Side-chain changes in a minibinder against a response regulatory domain-containing protein

The starting design is a 76-residue minibinder that lays its first two helices against its target, a response regulatory domain-containing protein, with a small contribution from a third helix. All structures and binding effects described here are computed, not measured.

Target sequence: MTSDTEKMLRGDETVGPQCIFIVEDEFLVAFEMADLLEDLGFNVVGPSVHLADAMEKARTAKIDAAFLDVNLGEDKTSKPVADILRERKIPFVFVTAYDRNEISFLMSDDQVLKKPITSERLLSTLRKAFPDLEKK

Starting design: QYIPTKKEYQQEFVNLAMKTRKALNPKNYLIFKAEFFKRSAEVAARIKDPREIAAEVLRGLKELHEEALARNAADQ

Predicted structure:
């Protein structure tokens, strides 16, 4: 391993702050999610409420896990954000009021958290979808 | 008042709410949060136009942010 290698092991000390990225176009939902996650001891990236901000953060920010609302309004979806996170090998969960079969770009391994979001459902999803984050 | 760009309005809201959370002690944050949701519910009960609701909710957040900072500073 050389110092010029951008690798998934940059955080190989394993005890750094865990950063959770939120993409959600409804600002009250974004605020409530961020509030819950920070109460649980996570760092929140964003929240990003529109696609351009979300794509910039998805490319550049330190992210350990993400929650991506499927619909971002104005006929935009979080698909491009998900594609970036997959390329970076960052795990994520789609958040939606829709059923899985209504989301045309959903891949079979993609996980979904159905709205409305409660602290119990958020905690359950964190444990199931992001087992490496189960330090609480 | 109408907010010309929905995207900028919503990002401004989220950024301000997160800034407020980080600036307040836990007691004053709970007060801020309770007041924000109370005022937002009153706006939604009184105003029918969704654009007017969004504008009033953001105005209320700005007012509550200033009030909350003042309360927090007084507690120091």

Binder F13, V14, A17, F36, F37 and V57 cover a hydrophobic patch formed by the target's helical residues F27, L28 and F31. Beside it, binder R21, Y29 and K33 face an acidic stretch made of target D35, E38 and D39, while binder K7, Q10 and Q11 reach the target loop around V49 and H50. Each variant is compared with its parent, the best design up to that point.

Would V57I, in helix 3, be a gain or a loss for binding? Neither one is predicted, and valine stays. Binder V57 rests against target F27, whereas the larger isoleucine finds no lasting contact. That this costs nothing evident suggests the contact is a minor one.

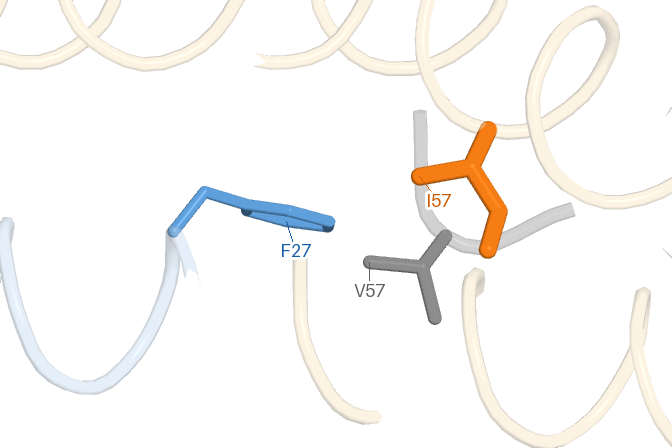
V57I beside target F27, with the old side chain in gray, the new one in orange and the target in blue. Dashes in these pictures mark polar contacts in a single prediction; a bond that most other predictions lack is treated as absent in the text.

Is binding preserved, improved or reduced following Q11L, in helix 1? Reduced, by prediction. Binder Q11 hydrogen-bonds to the backbone of target P47 and V49 and also leans on V49. The variant cannot be placed reliably on the target, but a leucine side chain has no way to form those bonds, which probably explains the decline.

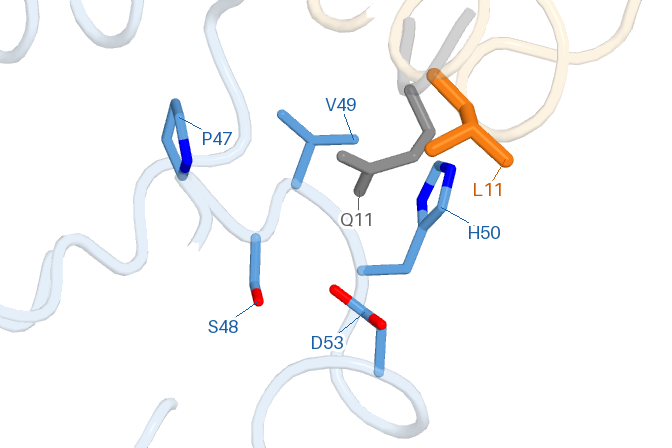
Q11L with target P47, S48, V49, H50 and D53.

Does K33E, in helix 2, weaken or strengthen binding? It is predicted to weaken it. Binder K33 forms a salt bridge with target D35. How the variant sits is uncertain, though reversing the charge would be expected to turn attraction into repulsion.

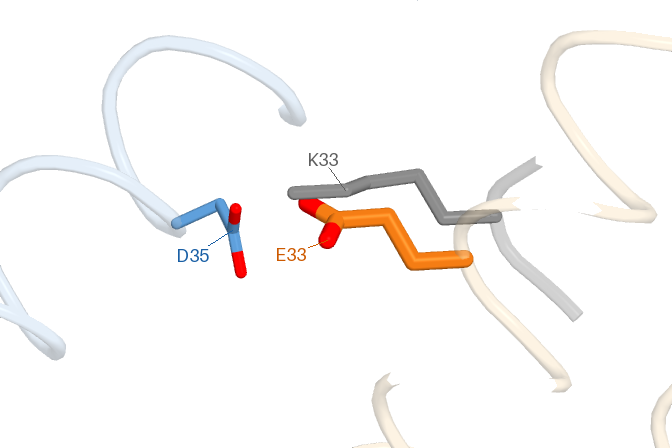
K33E beside target D35.

Does M18I, in helix 1, bring about stronger binding than the parent's? No, modelled binding weakens. Binder M18 lies across target A34, E38 and P47. The variant has no dependable placement; one possibility is that isoleucine, shorter and branched near the backbone, cannot follow the surface as flexible methionine does.

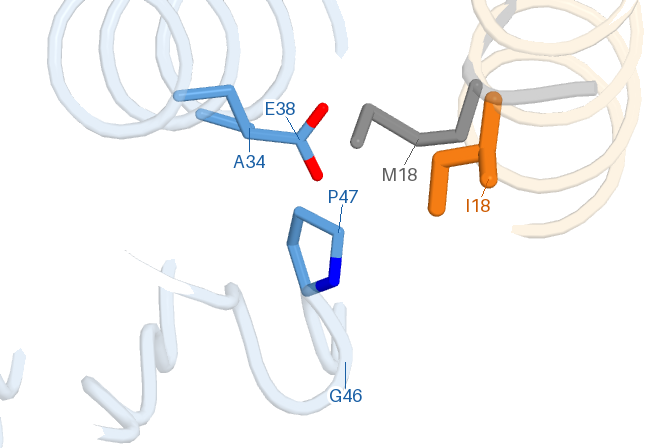
M18I laid onto the parent's pose, with target A34, E38, G46 and P47.

Would the design bind better or worse after Q10V, in helix 1? Worse, according to the prediction. Binder Q10 spans target F27 and V49. Valine's contacts cannot be assigned with confidence, but its shorter reach and lower preference for helices are both plausible costs.

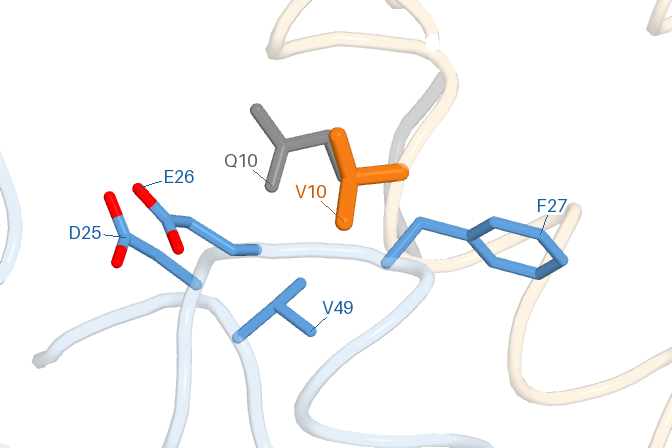
Q10V with target D25, E26, F27 and V49.

Is binding enhanced in the Q11N variant? No, predicted binding is diminished, and the binder's position is again uncertain. Asparagine keeps the amide with which glutamine bonds to the backbone of target P47 and V49, but is one carbon shorter. Together with Q11L, this suggests that the site needs both the polar group and the length to deliver it.

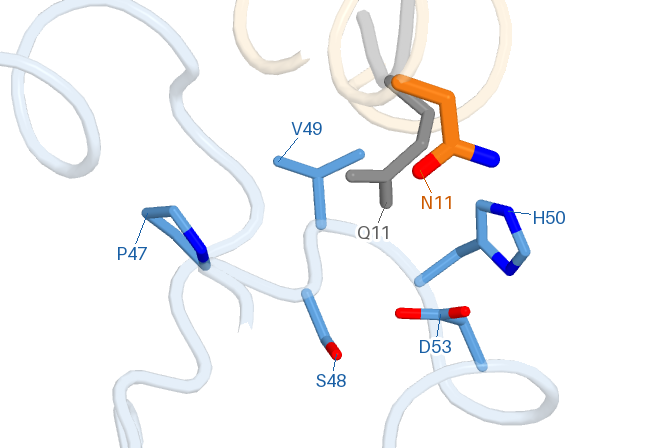
Q11N laid onto the parent's pose, with target P47, S48, V49, H50 and D53.

Would R21P, in helix 1, be a gain or a loss? A predicted loss. Binder R21 forms salt bridges with target D35, E38 and D39, and no trustworthy arrangement emerges for the variant. Proline removes the charge and tends to disrupt helices, so either effect could be responsible.

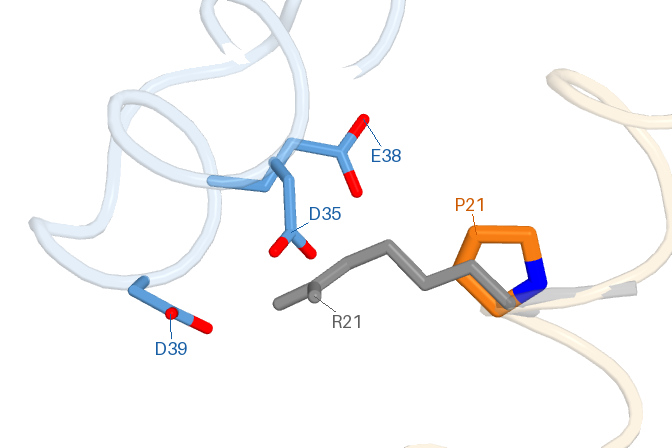
R21P laid onto the parent's pose, with target D35, E38 and D39.

Is binding preserved, improved or reduced following Y29K, in helix 2? Improved, by prediction, and this variant becomes the parent. Binder Y29 lies against target F31 and D35 and hydrogen-bonds to D35. Lysine has no persistent partner, but binder R21 now settles against target F31. Extra positive charge near the acidic stretch, or more room for R21, may outweigh the lost contacts.

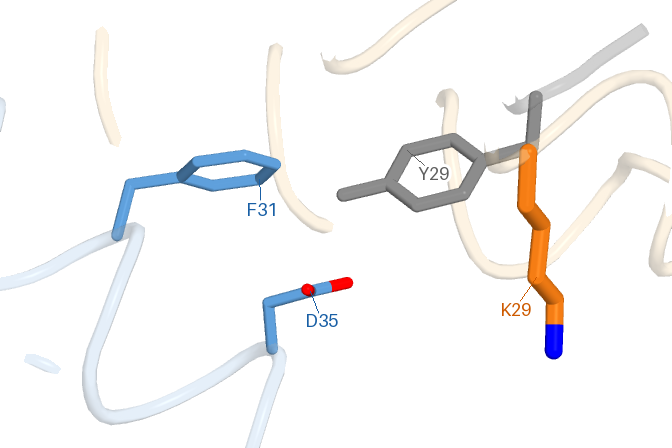
Y29K with target F31 and D35.

Does K22R, in helix 1, weaken or strengthen binding? It strengthens modelled binding and is carried forward with Y29K. In the parent, binder K22 forms a salt bridge with target E38. Arginine keeps it and adds a hydrogen bond to the backbone of V44, in a target strand, probably because its broad guanidinium group can serve both partners. Binder K29 and K33 also gain salt bridges with target D39, while binder V14 loses contact with target F27.

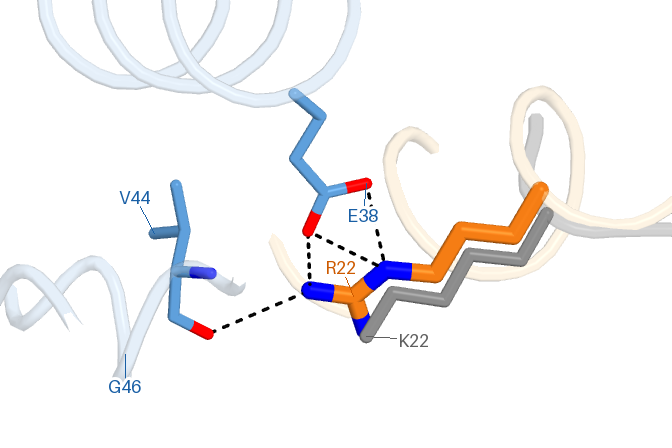
K22R with target E38, V44 and G46.

Does Q1K bring about stronger binding than the parent's? No, predicted binding is about the same, and the mutation is not kept. The residue sits in the loop at the binder's N-terminus, where neither side chain holds on to the target. Positive charge seems to offer little without a partner nearby.

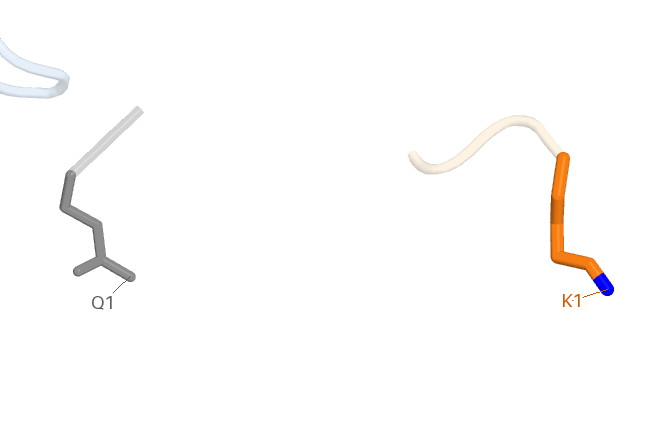
Q1K with the parent laid onto the variant's pose and no target residue close enough to draw.

Would the design bind better or worse after A17V, in helix 1? Far worse, in the prediction. Both side chains touch target F31, but the surrounding contacts change. Binder M18 leaves target F31, binder K29 loses its bridge to target D39, and binder K33 stops resting on target D35. New contacts, from binder V14 to target F27 and binder K33 to target E32, evidently do not compensate. Valine's extra bulk probably disturbs a close fit.

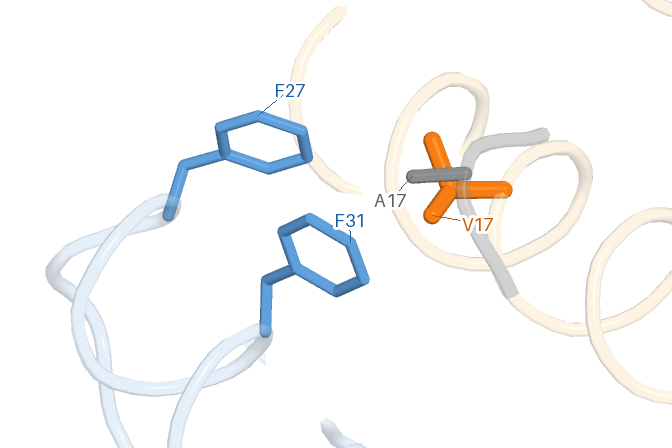
A17V with target F27 and F31.

Is binding enhanced in the R22Y variant? No, it is predicted to fall sharply. Tyrosine makes no lasting contact, giving up arginine's salt bridge with target E38 and its hydrogen bond to the target's V44 backbone. Binder R21 and K29 also lose their bridges to target D39. The order of arginine, then lysine, then tyrosine suggests that this site rewards positive charge with extra hydrogen-bonding capacity.

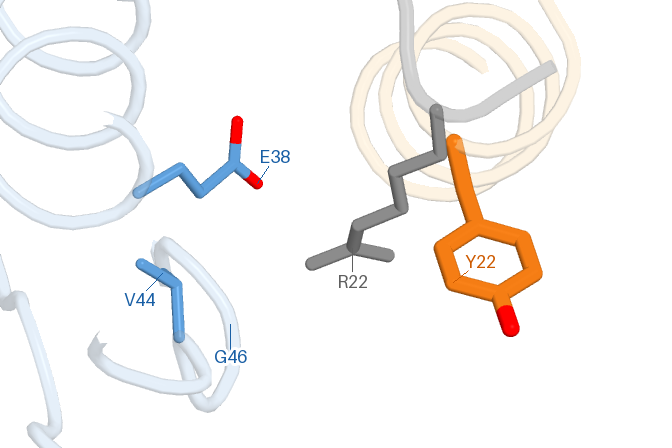
R22Y with target E38, V44 and G46.

Would F32I, in helix 2, be a gain or a loss? A large predicted loss. Binder F32 only grazes target F31, and isoleucine has no stable contact. Binder K33 loses target F31 and D39, while binder V14 gains target F27 and binder R21 bonds to the target's D35 backbone. These mixed changes hardly explain so large an effect; the ring may help hold the binder's helices in place.

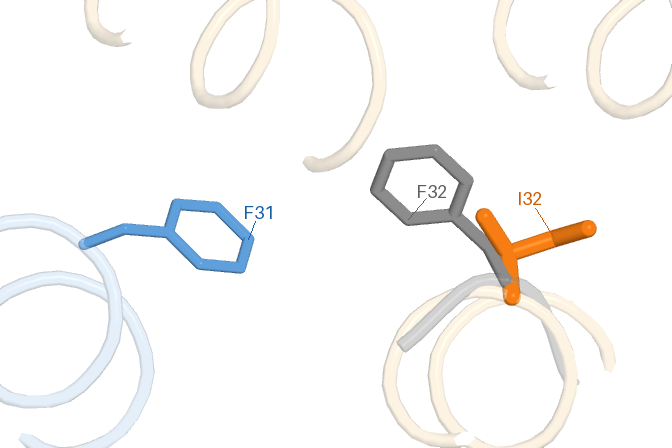
F32I beside target F31.

Is binding preserved, improved or reduced following M18L? Reduced, as computed. Leucine retains methionine's contacts with target F31, A34 and P47 but misses E38. Elsewhere, binder K7 parts from target E74, binder V14 from target V49, and binder R22 from the target's V44 backbone. Since isoleucine also fares worse, a long, unbranched chain appears to suit this position.

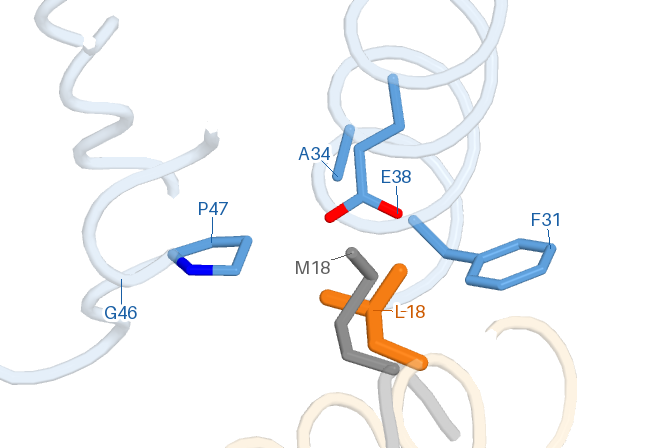
M18L with target F31, A34, E38, G46 and P47.

Does V14A, in helix 1, weaken or strengthen binding? It greatly weakens predicted binding. Binder V14 nestles among target F31, P47 and V49, whereas alanine merely brushes F27, P47 and V49. Binder R21 adds contacts with target D35 and E38, but binder M18 loses target E38 and binder K33 loses target F31. The likely cause is an underfilled hydrophobic space between the target's helix and loop.

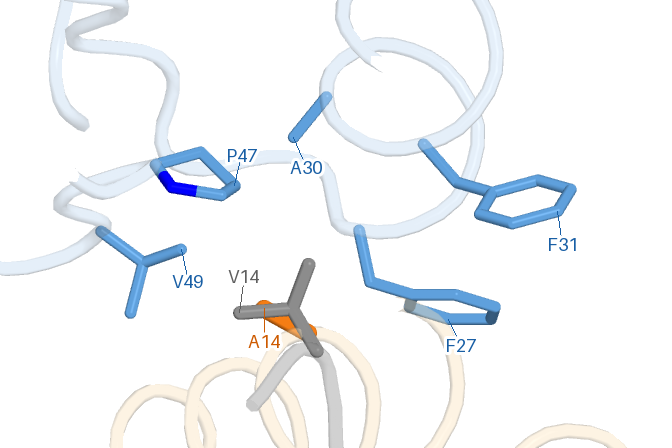
V14A with target F27, A30, F31, P47 and V49.

Does K7Y, in helix 1, bring about stronger binding than the parent's? No, the two are predicted to be about level, and lysine stays. Binder K7 forms a salt bridge with target D25, touches H50 and E74, and hydrogen-bonds to the L72 backbone. Tyrosine keeps none of this, so the contacts do not explain the tie. Polar contacts at an interface's edge may be worth little when water competes for them.

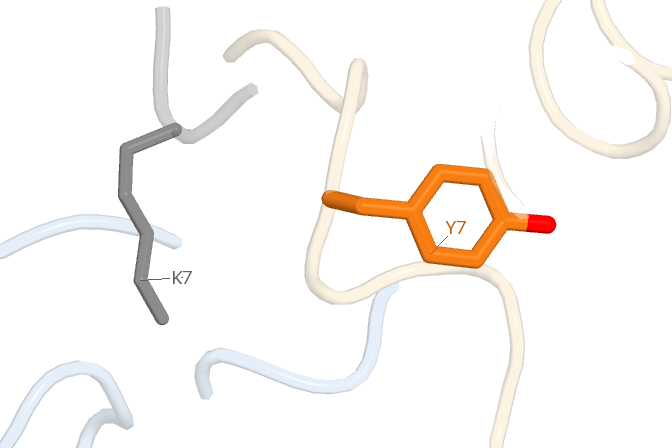
K7Y with the parent laid onto the variant's pose and no target residue close enough to draw.

Would the design bind better or worse after Q10R? Worse, by prediction. Arginine trades glutamine's contact with target F27 for a salt bridge with D25 and contacts with V49 and H50. Binder K7 gains bonds to target H50 and E74 but comes near the like-charged target K76, and binder K33 loses target F31 and D39. The new salt bridge may not repay this rearrangement, and glutamine ranks above both replacements tried.

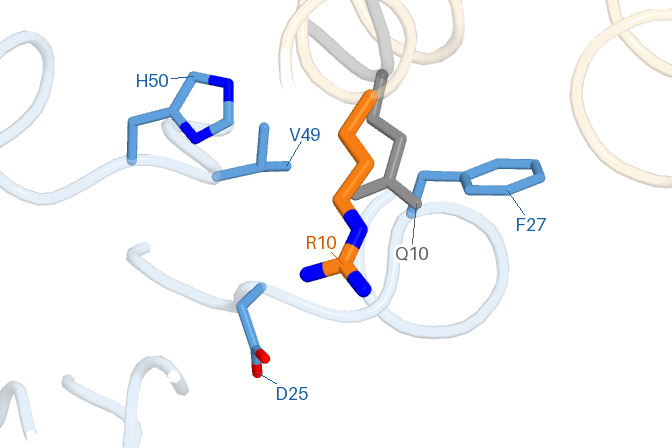
Q10R with target D25, F27, V49 and H50.

Is binding enhanced by F13I, in helix 1? Yes, predicted binding is greatly enhanced, and this variant becomes the parent. Both side chains rest on target F27, and the only other change is that binder K33 loses its bridge to target D39, so the contacts leave the gain unexplained. Compact isoleucine may fit against the target's ring more easily than another ring does.

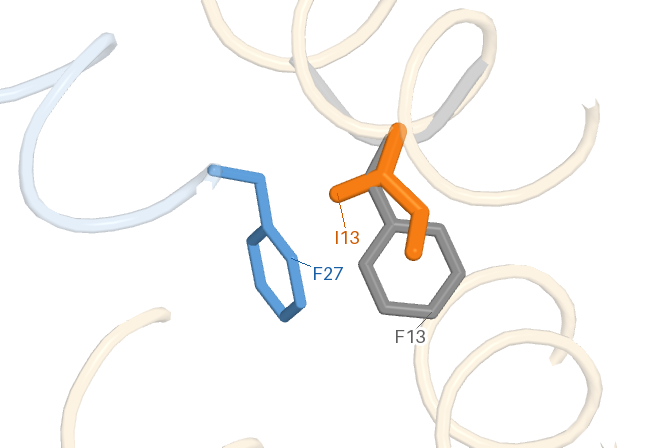
F13I beside target F27.

Would K29H be a gain or a loss? Neither one, as computed, so lysine remains. Histidine exchanges the salt bridge with target D39 for a hydrogen bond to target D35, and binder K33 no longer leans on D35. The two ways of meeting the acidic stretch appear roughly equivalent.

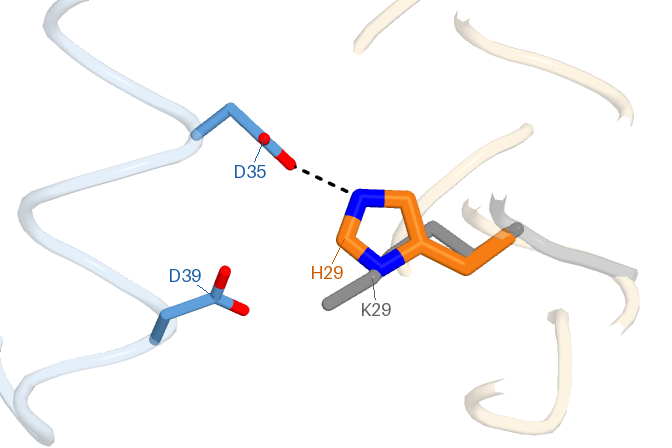
K29H with target D35 and D39.

The best design overall carries F13I/K22R/Y29K. It is predicted to bind far better than the starting design, and its interface is modelled with confidence.

Final design: QYIPTKKEYQQEIVNLAMKTRRALNPKNKLIFKAEFFKRSAEVAARIKDPREIAAEVLRGLKELHEEALARNAADQ

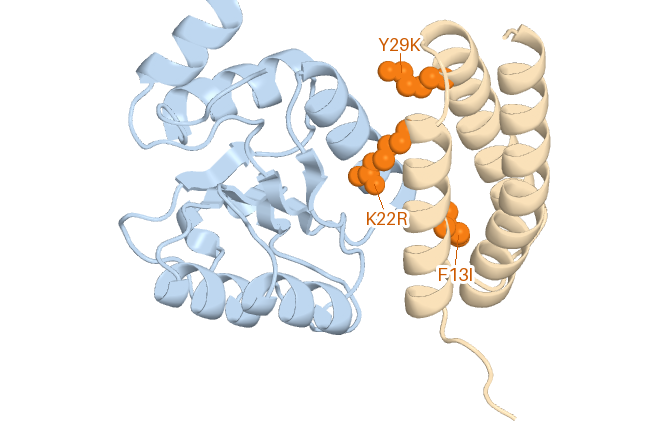
The whole final complex, with the target in pale blue, the binder in pale orange and the side chains changed by F13I/K22R/Y29K as orange spheres.

What does this target want from a binder? The predictions favor closely fitted hydrophobic side chains over target F27, L28 and F31. On the binder, that means isoleucine rather than phenylalanine at 13, valine rather than alanine at 14, alanine rather than valine at 17, methionine rather than a branched chain at 18, and phenylalanine rather than isoleucine at 32. Binder F36, F37 and S40 complete this surface, although no variant tests them.

Along target D35, E38 and D39, the predictions favor positive charge, with arginine at binder positions 21 and 22 and lysine at 33; at 29, lysine and histidine do about equally well. Near the target loop they favor glutamine at binder position 10, and at 11, where its amide reaches the backbone of target P47 and V49. Binder positions 1, 7 and 57 tolerate the changes tried. The predictions argue against an acidic residue facing the acidic stretch, proline at binder position 21, tyrosine at 22, and either crowding or hollowing out the fit around target F31.